# Side-chain swaps in a minibinder against an HxlR-type helix-turn-helix protein

The site on this HTH hxlR-type domain-containing protein posed a mixed chemical problem. Its helices displayed nonpolar side chains among arginines and glutamates, next to a glycine-containing loop. A binder had to cover greasy surface while accommodating charges of both signs.

Target sequence: MQVSAKGRASATKPDVNAPLCPSRLVLEHVTSRWGVLVLAALLERPHRFGELRRTVGGVSEKMLAQTLQTLERDGFVHRDAHPVIPPRVDYSLTGLGREAAEQVWALARWSERSVGAVERARRAYDEARPRTRAGSGTGPAAGRDGVSR

Starting minibinder, 94 residues: SSEKEKLEELIKFIKEVIESVEEKLESGIFTEQAVILVLLKVQKVIRRSEDTQDKMSKVPELGDNEEDNKKFLEKLLKIHKEELEKFEKELENQ

The predicted pose of the binder on its target:
């Protein structure tokens, strides 16, 4: 963990900044394709690596191992290596990992319930935006600043 | 707990995958998130069917742009429709 003195020379370090860190890292890792699926599988029960690969489906061994390492490093997944022959490694959620998995699961369920409303909103937006005869897109620009009260 | 009940449950989950994919294909929504939602349902099928798991393991990893996501969903649909037909025949033979 590092803190830069000034923005001139060393403020661009990859180190943690409070404004950049907690929610973005949570979103990036736990909402990735394989992150979501690993968290969902482990929310049900602990798994060995081979069981996870079979349950997650469509993931390569390399991507699964990388995803598990990322989630372990983030403190969401616990890796329990048993000292037996052949070696047995069980993966499970930490308390924090269970909280993250439950939030991701809730978001997934909300998304499924909301598809109809989203489709209606998309059609309304598309129908309200006159297209040129050629159908070319224009720059976005017109952004309405979000004003939450 | 009977073998018939397990097969009926498997068929139910396969139908849920098919319905989810068909909804996305009809709506034109092929985001990464749409793919993730389908794959969460596929997990329930894979846990109950080694045949489906094997077929899924042979689907190549595609990119994550919307065109590749559409192709991926179409492949999932084909696999699950084939599995549904197979298991429905198997159920009739119980």
């Amino acid at each position: 963990m590092q803190v830069s003195a000034k923005g001139r020379a060393s403020a661009t370090k990859p180190d943690v900044n409070a404004p950049l860190c907690p929610s973005r890292l949570v979103l990036e890792h736990v909402t990735s394709r394989w992150g979501v699926l690993v968290l969902a599988a482990l929310l049900e029960r602990p798994h060995r690596f081979g069981e996870l690969r079979r349950t997650v489906g469509g993931v390569s061994e390399k991507m699964l191992a990388q995803t598990l390492q990322t989630l372990e490093r983030d403190g969401f997944v616990h890796r329990d290596a048993h000292p037996v022959i052949p070696p047995r490694v069980d993966y499970s959620l930490t308390g924090l990992g269970r909280e993250a998995a439950e939030q991701v699961w809730a978001l997934a369920r909300w998304s499924e319930r909301s598809v109809g409303a989203v489709e209606r909103a998309r059609r309304a937006y598309d129908e309200a935006r006159p297209r040129t005869r050629a159908g070319s897109g224009t720059g976005p620009a017109a952004g309405r600043d979000g004003v939450s009260r | 707990s009977s073998e018939k009940e397990k097969l009926e449950e498997l068929i139910k989950f396969i139908k849920e995958v098919i319905e989810s994919v068909e909804e996305k294909l009809e709506s034109g929504i092929f985001t990464e998130q749409a793919v993730i939602l389908v794959l969460l349902k596929v997990q329930k099928v894979i846990r109950r069917s080694e045949d489906t798991q094997d077929k899924m393991s042979k689907v190549p990893e595609l990119g994550d742009n919307e065109e590749d996501n559409k192709k991926f969903l179409e492949k999932l649909l084909k696999i699950h429709k084939e599995e549904l037909e197979k298991f429905e025949k198997e159920l009739e033979n119980q």

All structures and outcomes here were computed by prediction, and none was measured in an assay. Each step made one swap in the template, the best design up to that point.

## Step 1: S57L

Variant S57L behaved in the prediction as an improved binder and became the template. Serine, in binder helix 3, had made no lasting target contact, whereas leucine rested against target R54. The larger, nonpolar side chain probably helped by reaching the arginine's hydrocarbon stem.

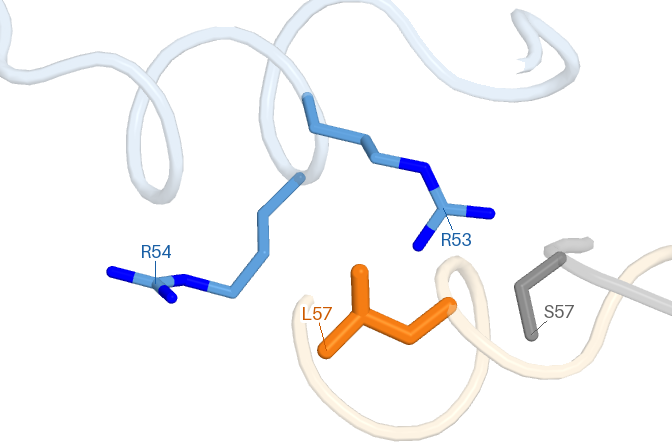
S57L near target R53 and R54, with the old side chain gray, the new one orange and target residues blue. In every panel, a dashed line is a polar contact in that particular model; the discussion ignores those that don't recur across predictions.

## Step 2: L40E

Swapping in L40E was predicted to leave a far weaker binder, and the template stood. This helix 2 leucine had nestled against target V36, L37 and W105. With glutamate, the binder could not be placed reliably, plausibly because burying a charge in that nonpolar patch was too costly.

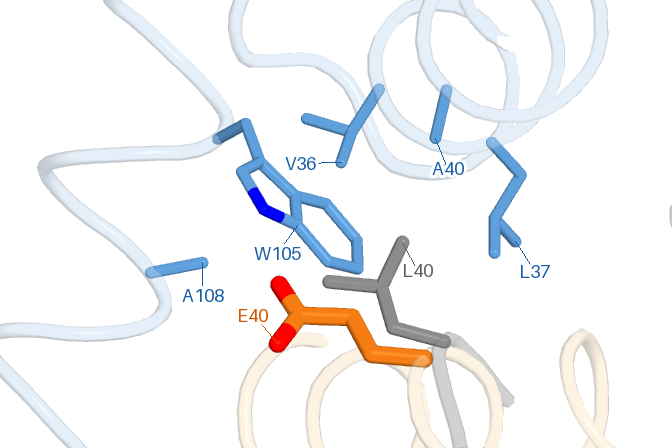
L40E laid onto the template's pose, with target V36, L37, A40, W105 and A108.

## Step 3: L62N

For L62N, the predicted outcome was essentially unchanged affinity, so the swap was not kept. The binder's loop leucine had touched target R33 and W34 and shared a backbone hydrogen bond with target G58. Asparagine only grazed R33. Binder P60 gained a backbone hydrogen bond to that arginine, while contacts with target R54 and E112 were lost. The leucine's packing appeared dispensable.

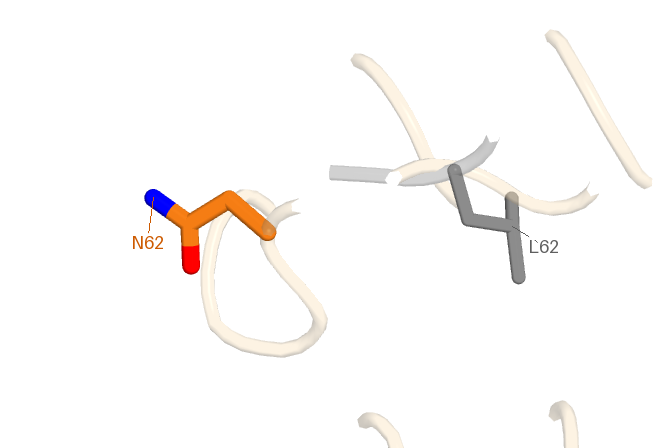
L62N, with the old binder laid onto the new pose.

## Step 4: L37F

The L37F variant was expected to be less able to bind and was set aside. In binder helix 2, leucine had lain against target A108 and E112; phenylalanine met A108 and S111 instead. The rigid ring probably fitted this helical surface less well.

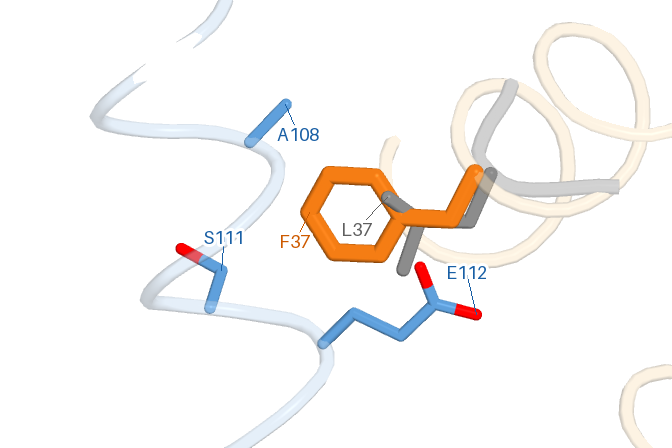
L37F with target A108, S111 and E112.

## Step 5: E23R

With E23R on the binder, modelled affinity roughly matched the template, which was retained. The helix 1 glutamate had sat near the like charge of target E119. Arginine removed that pairing but hardly reached E119, suggesting that charge mattered little at this edge.

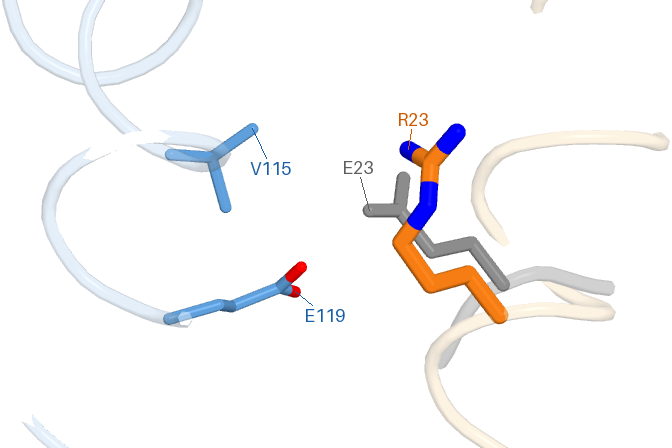
E23R with target V115 and E119.

## Step 6: L39F

Variant L39F behaved as a compromised binder in the prediction and was dropped. The helix 2 leucine had leaned on target L37. Phenylalanine may have been too bulky there, but the variant gave no trustworthy pose in which to check this.

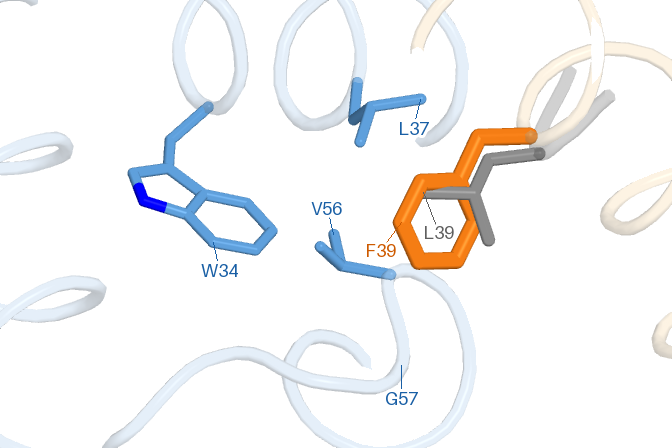
L39F with target W34, L37, V56 and G57.

## Step 7: E32N

Swapping in E32N weakened predicted binding, so glutamate stayed. From binder helix 2, it had both packed against target R33 and formed a salt bridge with it. Neutral asparagine offered only a hydrogen bond. Binder D64 picked up a salt bridge to R33, apparently without making good the loss.

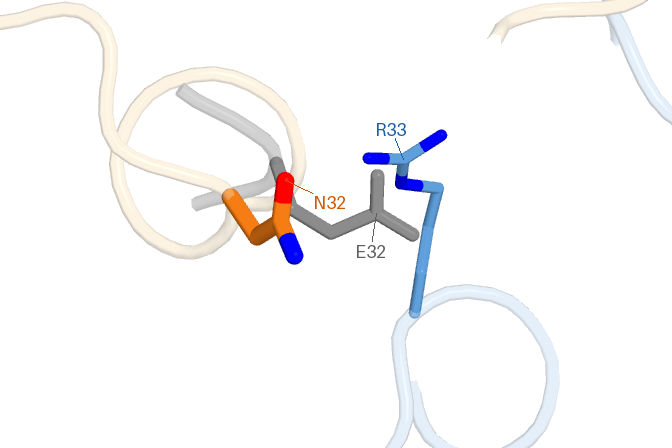
E32N with target R33.

## Step 8: L62P

For L62P, the predicted outcome was a large gain of affinity, and the template became S57L+L62P. Proline preserved the binder loop's packing against target R33 and W34, and lay against target G58 in place of the backbone hydrogen bond. Binder V59 reached target G57, and binder E50 formed a salt bridge to target R54 as binder Q53 and L57 left it. Since asparagine here had changed little, the benefit may have come from proline restricting the loop to a favorable shape.

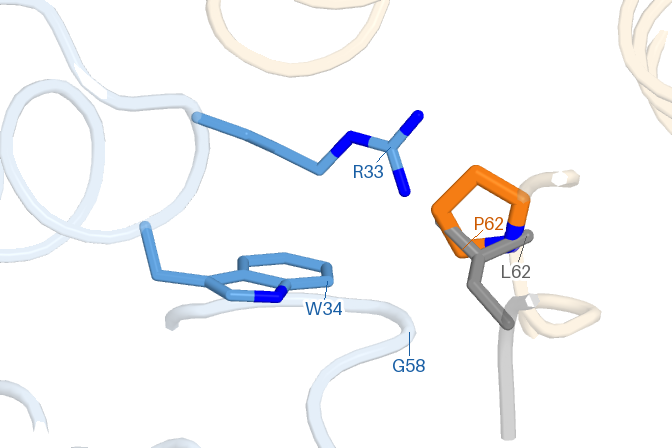
L62P with target R33, W34 and G58.

## Step 9: R47E

The R47E variant was computed to be far less able to bind and was discarded. The helix 2 arginine had lain against target E44, despite the nearby positive charge of target R45. Glutamate scarcely met E44, and the newly gained contacts of binder E50 and V59 vanished amid other shifts. Repulsion between the two carboxylates was a likely cause.

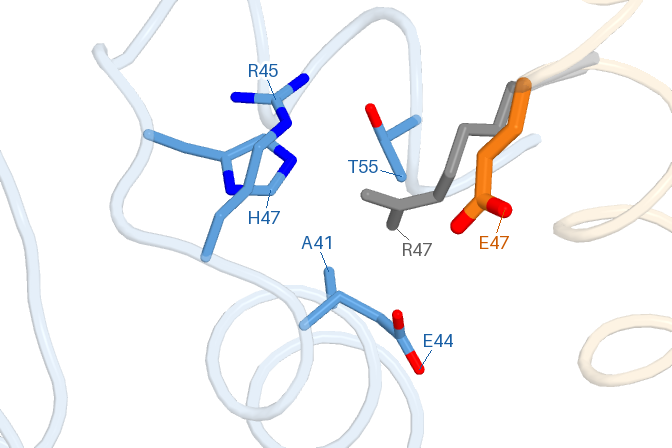
R47E with target A41, E44, R45, H47 and T55.

## Step 10: V59Y

With V59Y on the binder, predicted affinity fell far below that of the template, which stayed in place. The loop valine had fitted against target G57 and G58, whereas tyrosine only brushed G58. Binder P62 also lost G58 and the E50 salt bridge broke, although binder M56 reached G57. The large ring probably prevented the two loops from lying close together.

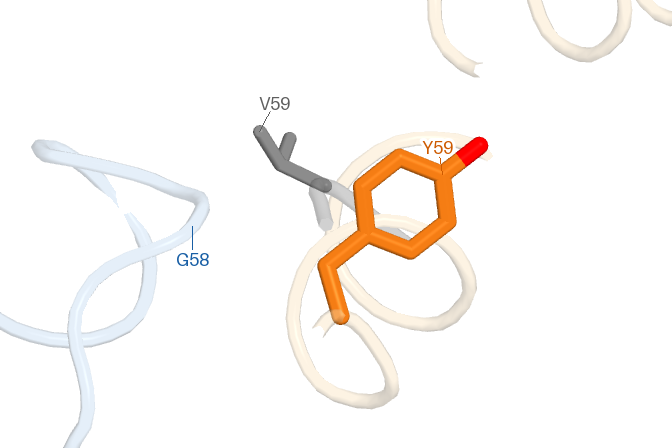
V59Y with target G58, the old binder laid onto the new pose.

## Step 11: I46L

Variant I46L behaved as an improved binder in the prediction and was carried forward. Both isomers contacted target T55 from binder helix 2, so the visible differences lay elsewhere. Binder R47 gained a hydrogen bond to the backbone of target A40 and no longer sat close to target R45. Binder Q53 hydrogen-bonded to target R54 and binder V35 met target R33, while the binder's E50 bridge and V59 contact with target G57 lapsed. Moving the side-chain branch may have let the helix settle better.

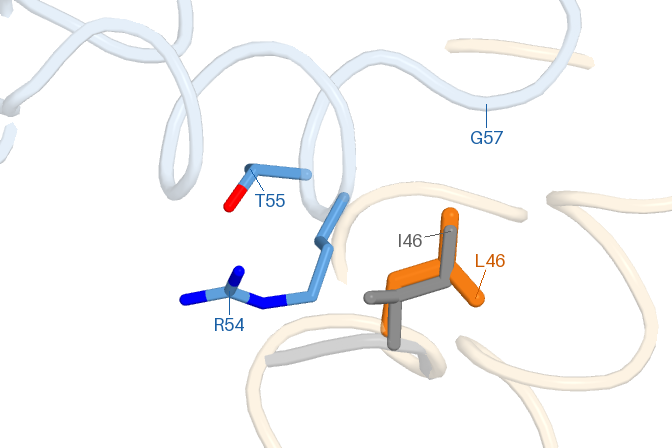
I46L with target R54, T55 and G57.

## Step 12: Q53Y

Swapping in Q53Y was predicted to leave a much weaker binder, and it was not adopted. The helix 3 glutamine had lain along target R54 and hydrogen-bonded to it; tyrosine found no consistent partner. Binder V35, L39 and L46 also lost packing contacts, suggesting that replacing the slim amide with a ring disturbed helix 2 as well.

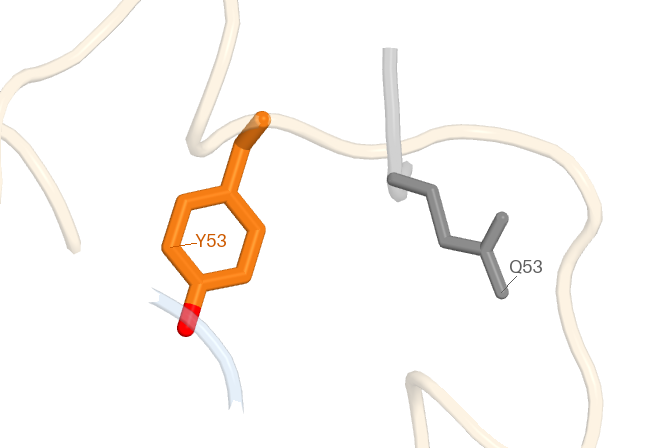
Q53Y, with the old binder laid onto the new pose.

## Step 13: E90K

For E90K, the predicted outcome was no appreciable change in affinity, and the template was kept. Neither side chain engaged the target steadily from binder helix 4, which probably explained why charge reversal was tolerated.

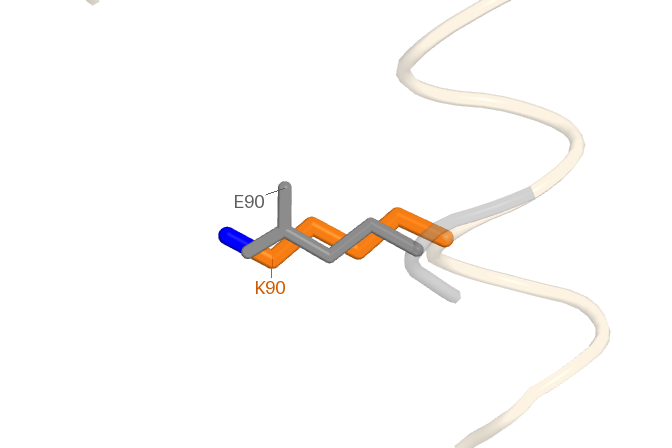
Close-up of E90K.

## Step 14: E32F

The E32F variant was expected to be much less able to bind and was rejected. Phenylalanine touched target R33 and W34 but gave up the salt bridge, and binder V35 and N69 lost their hold on R33. Binder D64 again paired with that arginine without rescuing the design. Together with E32N, this suggested that position 32 needed its negative charge.

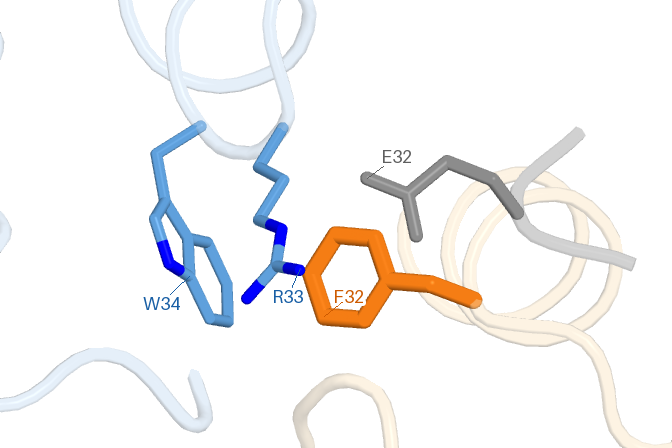
E32F with target R33 and W34.

## Step 15: G28K

With G28K on the binder, computed affinity was about level with the template, so glycine remained. Neither residue at this loop position made a persistent target contact. Binder R47 lost its hydrogen bond to the backbone of target A40, implying that this bond alone counted for little.

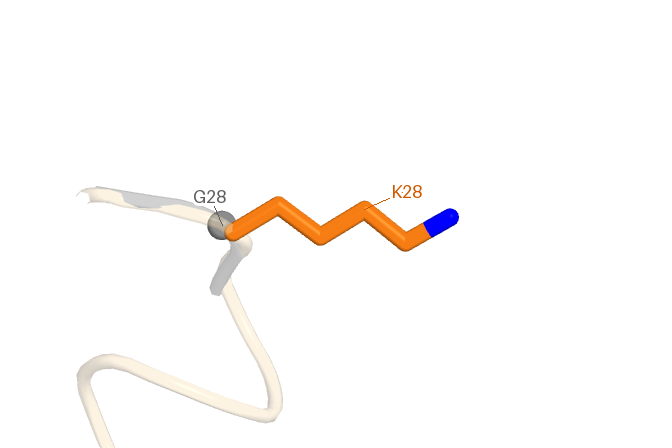
Close-up of G28K.

## The best design

The best design was S57L+L62P+I46L, predicted to bind far better than the start, with a confidently modelled interface.

Final sequence: SSEKEKLEELIKFIKEVIESVEEKLESGIFTEQAVILVLLKVQKVLRRSEDTQDKMLKVPEPGDNEEDNKKFLEKLLKIHKEELEKFEKELENQ

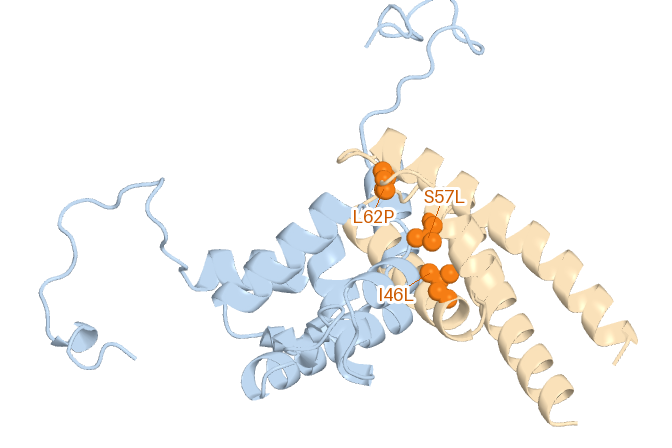
The final complex, with the target pale blue, the binder pale orange and the side chains of S57L+L62P+I46L as orange spheres.

## What this target wants

The predictions favored an aliphatic core on binder helix 2: L40 against target V36, L37 and W105, flanked by leucines at binder positions 37, 39 and 46. Binder I36 and K41 added packing and a salt bridge, respectively, but were never varied. Around the core, the preferred partners were an acid at binder 32 for target R33, a base at 47 for target E44, and glutamine at 53 with leucine at 57 for target R54. The binder loop did best with compact valine at 59 and proline at 62, perhaps for shape, since neither held a steady contact in the final complex.

Swaps at binder 23, 28 and 90 made little difference. The predictions argued against putting an acid at 40 or 47, removing the acid at 32, and placing aromatic rings at 32, 37, 39, 53 or 59.